The target is a GTP pyrophosphokinase family protein from Erysipelotrichaceae.

Target sequence: MPDRAVWTTDDWDEMLYTCSRTQEYLLTSLLNLKYSIERDHHHTMLRSISSRLKSRESIEKKLVRYRFEVSAASACQNLHDIIGLRVILSYIDDIYSLVDALSTIENYQILEIKDYIKHPKKTGYRSLHVIGRCDATNGRPVLCEIQLRTTAMDSWAALEHQLRYKKDLPDSDYVNRELLECAKMLNETDIKMQQIHRYLDVQNQKESAAPESKRTSESRKTTRSSKAKS

Starting minibinder sequence: MTARLRRFLRLLIEIFQELRREARDSSSPRSSDGDDGAGAWDEDDSDDGQRNYRSAYQTYRNALRFLREWLDELDAAERRQ

Here is the predicted structure of the unmutated complex.
């Protein structure tokens, strides 16, 4: 049975409490990773970490929309986003590095990776979604979703969301096309800024390198060889 | 190409500056607690029933800080050429 090791209950309050405690554990675990990474690298890789617990009303609406039974047990089994966490990172490579680091979180397993960076949605949405299972609360495995984004991806998502709710636009095709083009330009920017960052790191390493050991070796060798010849 | 990237970053900064100004002037949001509601956490549930937004002002301020940092890195790279 490949995937049914999730805890269920018919009690909505018990389910949401268990998810809330698990949310706190995951948030703390991500904060610990942030501090460990920043201590070792002396720069900010993880820009922000946030989380939310989906409300019972929102859970029930999603179960209805996807034609699942409306119950706490069905929510446990079928919804992977009752616990939502979001991490904003500086560069695209940081996202994939963090995915590797997630394997160090105790009581947590990655189940599926939805890579919308390589395969963006038709709207231009880019992000990486990690669906996992966490049993940190009383050994009760529950599903969770961690969304990993660069600053550019998150800025685009915020802009799209604000525009969609702020305006009832009569020309939605125009807005959708412009948002898609913006997403493409932001992705190009992400790639270029990562390349620039790598270039600057290489230049800083060259400036801090001290090339004196070769000069000292050559000087000592010259002194020895000339007198020893006789 | 670097000039095109700089122009794009400056354009985005101008856009988010205007959005931040509008959010400050409208000044109606959930000021009762400092935490903004989560933004769109579920694109499939855009009508997730509520105003679970981050504060619009905070969202734009965070974007501006990061965009300015990137512009500074671009400037530093050009000076080393």
């Amino acid at each position: 049975m490949p995937d049914r090791a999730v805890w269920t209950t018919d009690d909505w309050d018990e389910m949401l409490y268990t998810c809330s405690r698990t949310q706190e554990y995951l948030l703390t675990s991500l904060l610990n990773l942030k501090y460990s990474i920043e201590r070792d690298h002396h720069h900010t890789m993880l820009r922000s970490i946030s989380s939310r617990l989906k409300s019972r009303e929102s859970i029930e609406k999603k179960l209805v929309r996807y034609r699942f039974e409306v119950s706490a047990a069905s929510a446990c089994q079928n919804l992977h986003d009752i616990i939502g966490l979001r991490v904003i990172l500086s560069y695209i490579d940081d996202i994939y590095s963090l995915v590797d680091a997630l394997s160090t979180i105790e009581n947590y397993q990655i189940l599926e990776i939805k890579d919308y960076i390589k395969h963006p949605k038709k709207t231009g949405y880019r992000s990486l979604h990690v669906i996992g299972r966490c049993d940190a609360t009383n050994g009760r495995p529950v599903l969770c979703e961690i969304q990993l984004r660069t600053t550019a991806m998150d800025s685009w998502a915020a802009l799209e969301h604000q525009l969609r709710y702020k305006k009832d636009l009569p020309d939605s095709d125009y807005v959708n096309r412009e948002l898609l083009e913006c997403a493409k330009m932001l992705n190009e920017t992400d790639i270029k800024m990562q390349q620039i960052h790598r270039y600057l790191d290489v230049q800083n390493q060259k400036e801090s390198a001290a090339p004196e050991s070769k000069r000292t070796s050559e000087s000592r060798k010259t002194t020895r060889s000339s007198k020893a010849k006789s | 190409m670097t000039a095109r990237l700089r122009r794009f970053l400056r354009l985005l900064i101008e856009i988010f500056q205007e959005l931040r100004r509008e959010a400050r002037d409208s000044s109606s949001p959930r000021s009762s607690d400092g935490d903004d509601g989560a933004g769109a956490w579920d694109e499939d549930d855009s009508d997730d029933g509520q105003r679970n937004y981050r504060s619009a002002y905070q969202t734009y301020r965070n974007a501006l800080r990061f965009l300015r940092e990137w512009l500074d890195e671009l400037d530093a790279a050009e000076r080393r050429q």

All structures and binding effects described here are inferred by computation, not observed in experiments.

In trial 1, Asp45Gly+Glu73Trp is a predicted loss for binding relative to the starting design, which serves as the parent sequence until a variant improves on it. Binder Asp45, in the loop between the two helices, forms a salt bridge with target Lys54, and binder Glu73, in helix 2, hydrogen-bonds to target Tyr91. The variant cannot be placed reliably, so its contacts are unknown. Removing either carboxylate may be responsible, as may the bulk of tryptophan.

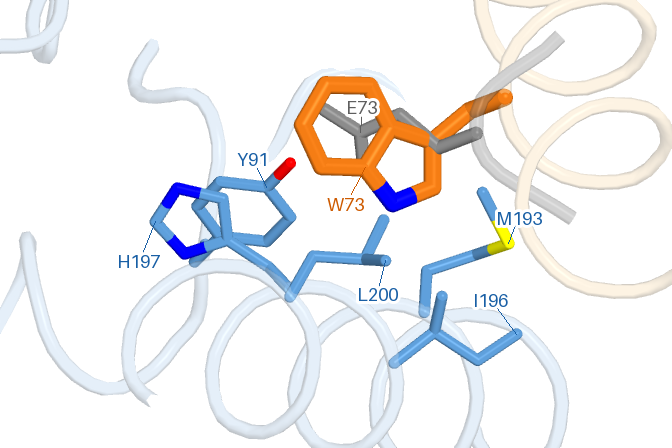
Glu73Trp near target Tyr91, His197 and Leu200, with the old side chain in gray, the new one in orange and target residues in blue. Each close-up shows one of several predicted models, with close polar atoms joined by dashes; only those that persist from model to model count as bonds in the text.

As a variant of the parent sequence, Phe16Tyr+Glu43Asn (trial 2) is predicted to bind about equally well. In binder helix 1, Tyr16 rests on target Ser155 just as phenylalanine does. Loop position 43 trades a glancing contact with target Lys121 for packing on target Tyr125. The pose shifts, and binder Glu73 gains a hydrogen bond to target His197 while binder Glu22 loses its salt bridge to target Lys166. These changes may cancel.

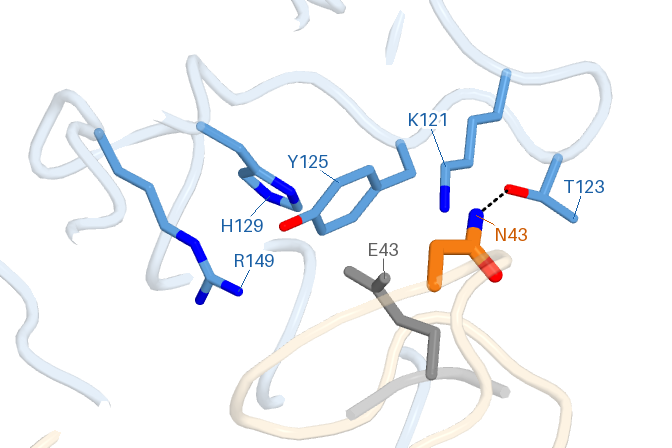
Glu43Asn beside target Lys121, Thr123 and Tyr125.

Under Phe8Leu+Tyr60Glu (trial 3), predicted affinity holds steady. Binder Phe8, in helix 1, covers target Met185, Leu186 and Thr189, whereas leucine meets Met185 and Glu188. As the pose adjusts, binder Leu9 and Leu12 settle onto target Thr189, perhaps compensating for the smaller side chain. In helix 2, Tyr60 only grazes target Gln162, so little is forfeited when glutamate makes no lasting contact.

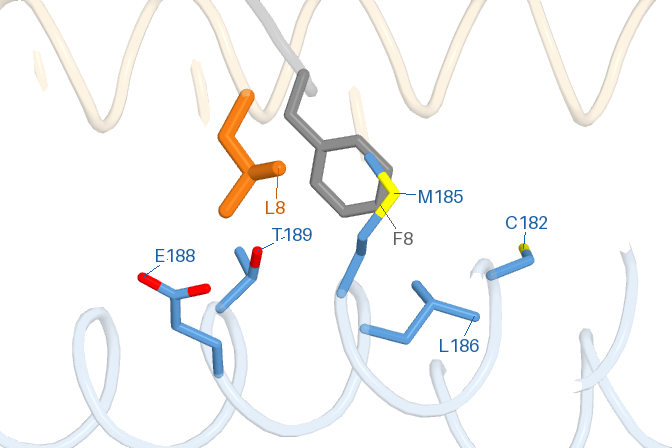
Phe8Leu beside target Met185, Leu186, Glu188 and Thr189.

In trial 4, Glu22Ile+Ala77Met is expected to be neutral for binding. Isoleucine at binder position 22, in helix 1, gives up the salt bridge to target Lys166 and finds no substitute. Late in helix 2, methionine packs on target Ile196 where alanine touches Leu200. Either the exposed salt bridge is worth little or other changes offset it, including a new one between binder Glu43 and target Arg65.

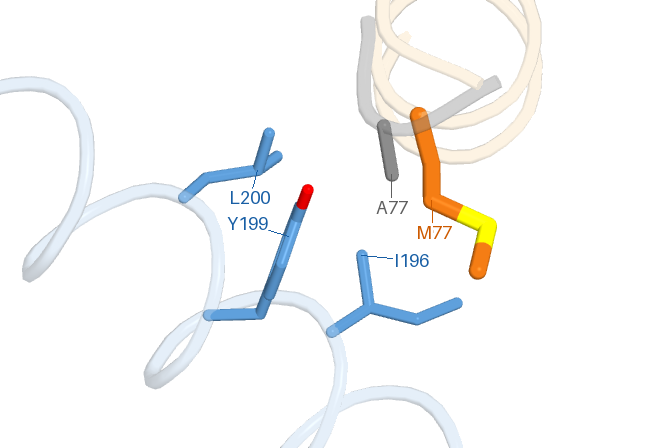
Ala77Met beside target Ile196, Tyr199 and Leu200.

Compared with the parent sequence, Phe66Gln+Ala76Glu (trial 5) is predicted to be a much stronger binder. Phe66, in binder helix 2, simply packs on target Thr151. Glutamine keeps that contact, lies against target Arg47, and hydrogen-bonds to Thr151 and the backbone of target Ser90. An amide can satisfy these polar groups as a phenyl ring cannot. Binder Glu76 retains alanine's contact with target Leu200, while binder Thr59 now meets target Asp154 and Ala158. Gln66 is the more evident explanation, although it is not tested alone. Both mutations enter the parent sequence.

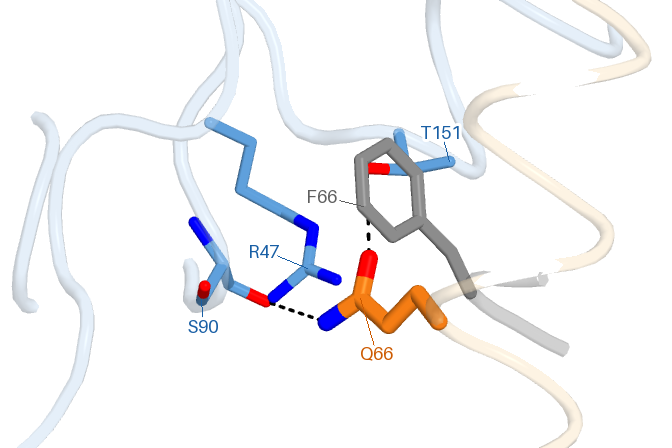
Phe66Gln beside target Arg47, Ser90 and Thr151.

With Tyr60Phe+Ala77Leu (trial 6), computed affinity goes up. Without the hydroxyl, the ring at binder position 60 contacts target Ser155 as well as Ala158. Binder Ala77, which in the current parent touches target Tyr199 and Leu200, gives way to a leucine on Ile196 and Tyr199. The pose shifts, bringing binder Trp70, Glu73 and Leu74 against target Tyr91, His197 and Met193, respectively. Closer packing along helix 2 plausibly underlies the gain, though reaching Ile196 brought no net benefit with methionine in trial 4. Both mutations are carried forward.

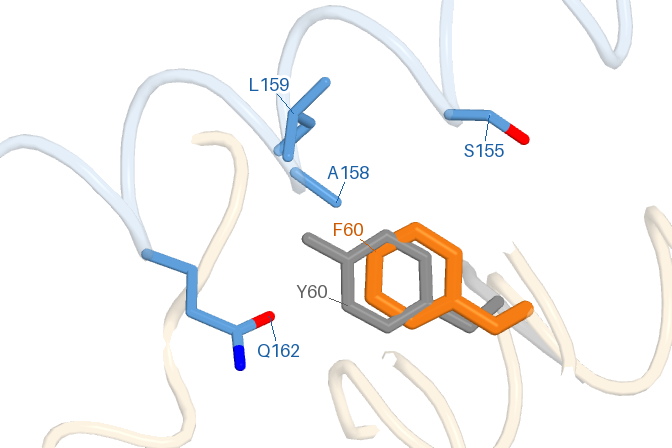
Tyr60Phe beside target Ser155, Ala158, Leu159 and Gln162.

In trial 7, Phe8Ala+Gln66Leu is modelled as a loss for binding. Binder Ala8 is too short to keep the contact with target Met185. Binder Leu66 still packs on target Thr151 but leaves Arg47 and cannot hydrogen-bond to Thr151 or the Ser90 backbone. The result agrees with a preference for a polar side chain at position 66, but the lost packing in helix 1 could also account for it.

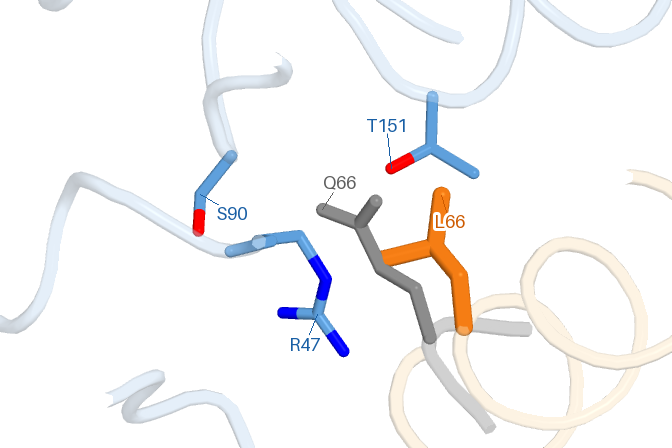
Gln66Leu beside target Arg47, Ser90 and Thr151.

As a variant of the parent sequence, Leu5Glu+Ala38Leu (trial 8) is predicted to bind more weakly. Leu5, early in binder helix 1, packs on target Lys192 and Met193. Glutamate forms a salt bridge with Lys192 but abandons Met193. In the binder loop, Ala38 brushes target Arg86, and leucine finds no stable partner. An exposed ion pair may be poor compensation for hydrophobic packing, although the two mutations cannot be separated.

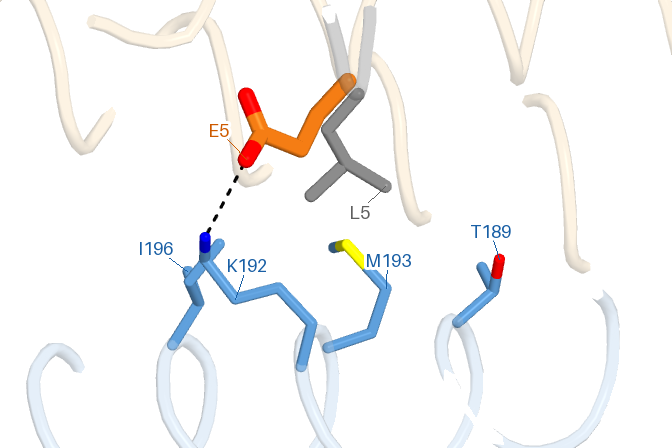
Leu5Glu beside target Thr189, Lys192, Met193 and Ile196.

Under Asp47Gly+Gln50Leu (trial 9), expected affinity is essentially unchanged. Both positions lie at the start of binder helix 2. Asp47 has only a marginal contact with target Ser58, which glycine lacks, and neither glutamine nor leucine at position 50 engages the target consistently. There appears to be little here to lose.

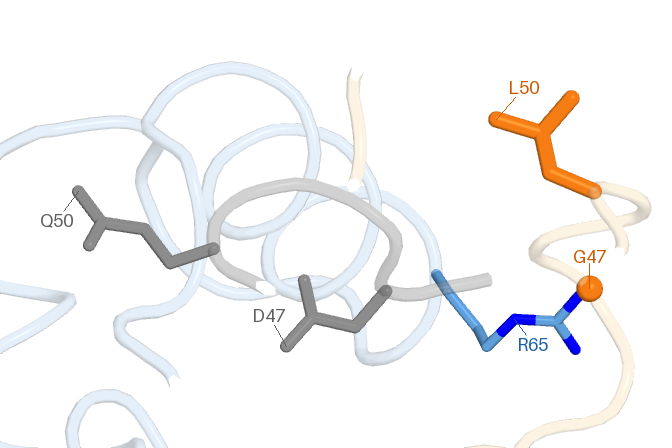
Asp47Gly+Gln50Leu near target Arg65, with the old binder superimposed on the new pose.

In trial 10, Ala40Glu+Phe60Gly is a computed setback for binding. Binder Ala40, in the loop, lightly touches target Arg86 and Arg149. Glutamate makes a backbone hydrogen bond to Arg86 but brings its negative charge close to target Asp154. Glycine at binder position 60 removes the packing on target Ser155 and Ala158, and it also tends to destabilize helices. Repulsion, lost packing and added flexibility are all possible causes.

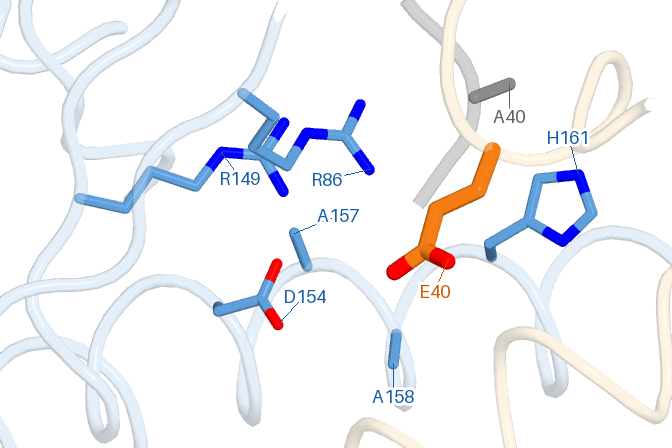
Ala40Glu beside target Arg86, Arg149 and Asp154.

Relative to the parent sequence, Phe8Ser+Glu76Pro (trial 11) is predicted to be a far weaker binder. Binder Ser8 loses the contact with target Met185, binder Pro76 loses that with target Leu200, and the binder adopts a different pose. Proline lacks the backbone amide hydrogen needed within a helix and may distort the end of helix 2. Together with the small, polar serine, it could loosen both helices from the target at once.

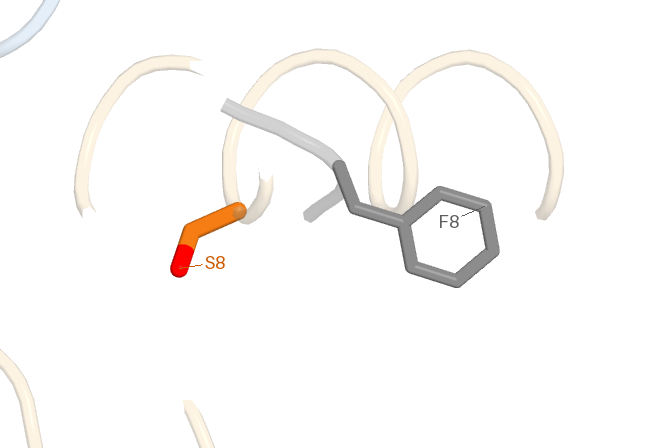
Phe8Ser, with the old binder superimposed on the new pose and no target residue close enough to draw.

With Glu43Ala+Gln50Leu (trial 12), modelled affinity stays level. Neither original binder residue has a persistent partner in the parent. Ala43 only skims target Lys121, and Leu50 only skims target His161. Despite a shift in pose, both positions appear peripheral, in line with trials 2 and 9.

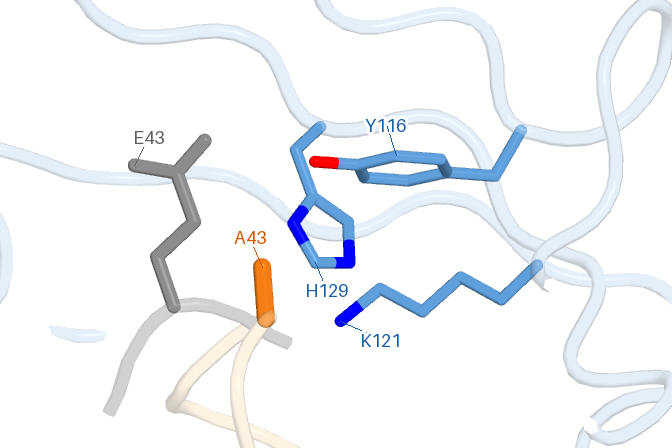
Glu43Ala near target Tyr116, Lys121 and His129, with the old binder superimposed on the new pose.

In trial 13, Asp47Glu+Gly49Arg is a predicted gain for binding. Where binder Asp47 scarcely reaches target Ser58, the longer glutamate hydrogen-bonds to both Ser55 and Ser58, despite approaching the like charge of target Glu57. Binder position 49 has no regular target contact before or after, but replacing glycine may stabilize the start of helix 2. In the shifted pose, binder Asp42 forms a salt bridge with target Lys54, and the backbone of binder Gly39 hydrogen-bonds to target Arg149. Either mutation could be helping to seat the loop, and both join the parent sequence.

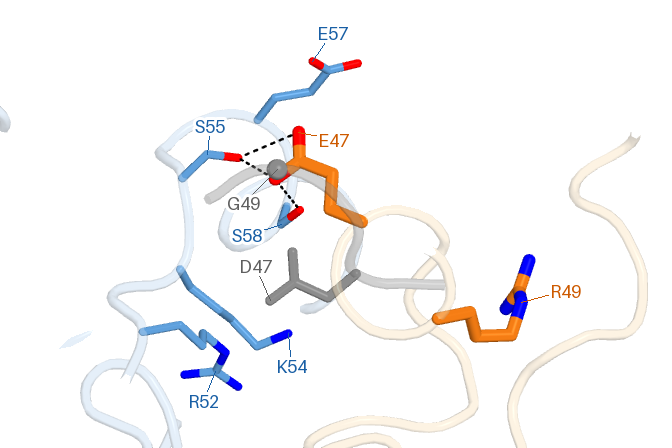
Asp47Glu+Gly49Arg near target Lys54, Ser55, Glu57 and Ser58.

As a variant of the parent sequence, Asn52His+Trp70Phe (trial 14) is expected to bind much more weakly. Trp70, in binder helix 2, packs on target Tyr91, Thr189 and Met193 and hydrogen-bonds to Tyr91. Phenylalanine, smaller and lacking the indole nitrogen, sustains none of these interactions. Binder position 52 merely exchanges faint contacts with target Arg86 and His161 for one with Gln162. The pose moves and some loop contacts also disappear. Loss of the tryptophan is the likelier cause, though it is not isolated.

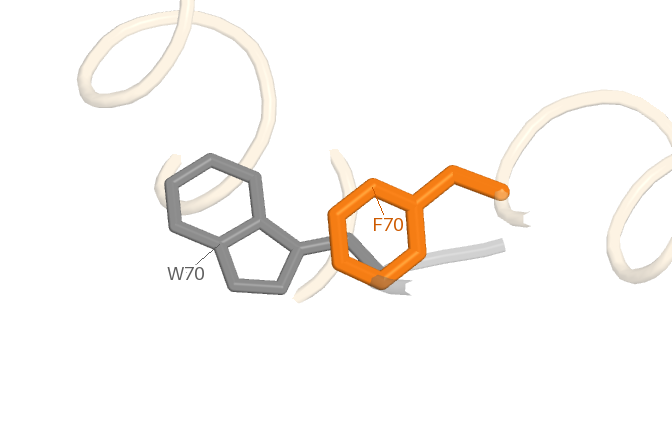
Trp70Phe, with the old binder superimposed on the new pose and no target residue near enough to show.

Under Ala38Lys+Tyr53Ala (trial 15), predicted affinity remains about the same. Lys38, in the binder loop, adds a salt bridge to the existing contact with target Glu160 and reaches target Thr123, but it also nears the positive charge of target Arg164. Binder Asp36 likewise approaches Glu160, so attraction and repulsion may balance. In helix 2, Ala53 preserves the contact with target His161 and adds Tyr165, suggesting that the tyrosine ring is dispensable.

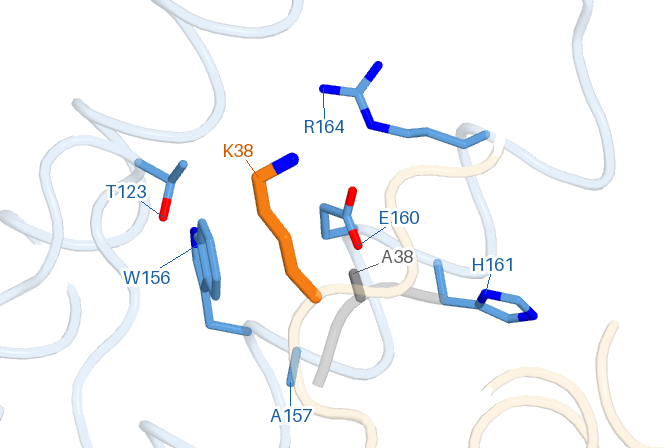
Ala38Lys beside target Thr123, Glu160 and Arg164.

In trial 16, Leu5Phe+Tyr53Arg makes no appreciable difference to computed binding. Binder Phe5 keeps the contact with target Met193 and extends to Thr189 and Lys192, while binder Leu12 loses target Leu186. Binder Arg53 packs on target His161 as tyrosine does. The larger hydrophobic residue seems to redistribute packing along helix 1 without improving it.

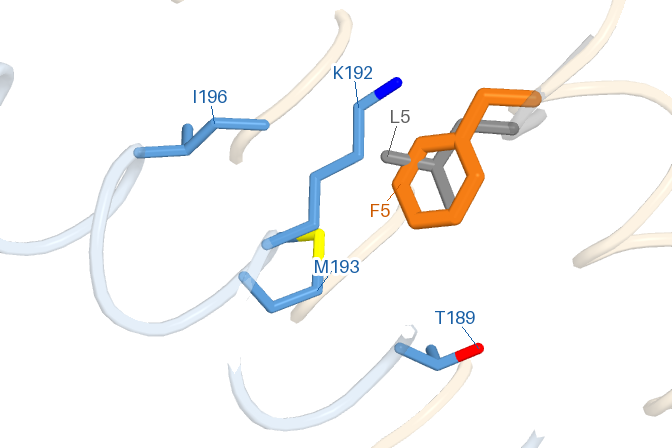
Leu5Phe beside target Thr189, Lys192, Met193 and Ile196.

Compared with the parent sequence, Leu19Phe+Glu22Tyr (trial 17) is predicted to be an equally effective binder. In binder helix 1, Phe19 spreads from target Leu159 onto Gln162 and Leu163. Tyr22 replaces the salt bridge to target Lys166 with packing on that lysine and on Gln162. The contacts do not show why the broader coverage brings no gain, unless the lost salt bridge offsets it.

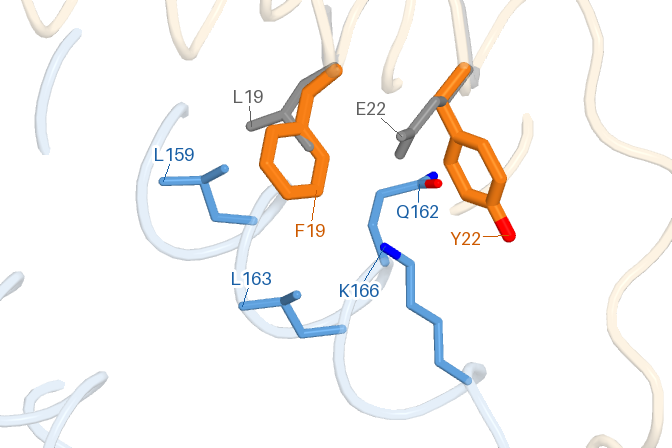
Leu19Phe+Glu22Tyr beside target Leu159, Gln162, Leu163 and Lys166.

With Ala23Asn+Glu76Lys (trial 18), expected affinity holds steady. Asn23 turns a slight contact between binder helix 1 and target Gln162 into a hydrogen bond, while the salt bridge from binder Glu22 to target Lys166 is lost. Binder Lys76 packs on target Leu200 as glutamate does. Tolerance of this charge reversal suggests that position 76 contributes through its aliphatic portion, and that its charge was not the source of the gain in trial 5.

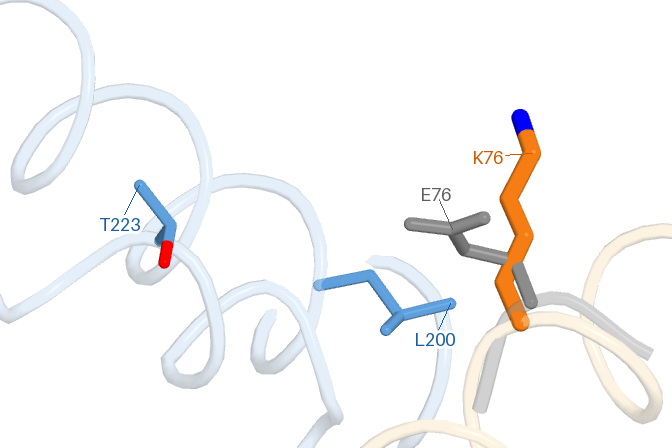
Glu76Lys near target Leu200 and Thr223.

The best design overall is that of trial 13, carrying Asp47Glu+Gly49Arg+Tyr60Phe+Phe66Gln+Ala76Glu+Ala77Leu, all in helix 2. It is predicted to bind far more strongly than the starting design, and its interface is modelled with confidence.

Final sequence: MTARLRRFLRLLIEIFQELRREARDSSSPRSSDGDDGAGAWDEDDSEDRQRNYRSAYQTFRNALRQLREWLDELDELERRQ

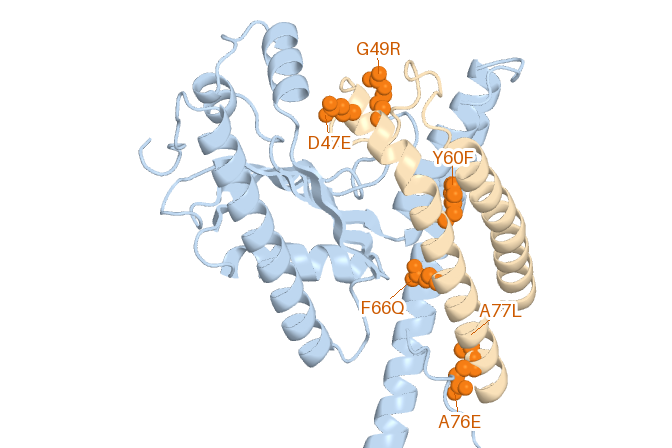
The final complex, with the target in pale blue, the binder in pale orange and side chains that differ from the start as orange spheres.

The predictions favor a binder whose second helix combines packing with well-placed hydrogen bonds. This means tryptophan at position 70 against target Tyr91, Thr189 and Met193, glutamine at 66 for target Ser90 and Thr151, and glutamate at 73 for target Tyr91 and His197. Phenylalanine at 60 suits target Ala158, and leucine at 77 suits target Ile196 and Tyr199. On helix 1, leucine or phenylalanine at positions 5 and 8 covers target Met193 and Met185.

In the loop and the start of helix 2, the models favor acidic residues at 42, 45 and 48 facing the basic patch around target Lys54, and glutamate at 47 reaching target Ser55 and Ser58. Binder Trp41 packs on the target's strands but is never varied. Binder positions 22, 43, 50 and 53 appear permissive, and extra salt bridges at the margins bring no evident benefit.

Because every trial pairs two mutations, individual preferences remain inferences. With that reservation, the predictions argue against small residues at binder position 8, glycine at 60, proline at 76, acidic side chains at 5 or 40, and the removal of hydrogen-bonding groups at 66, 70 or 73.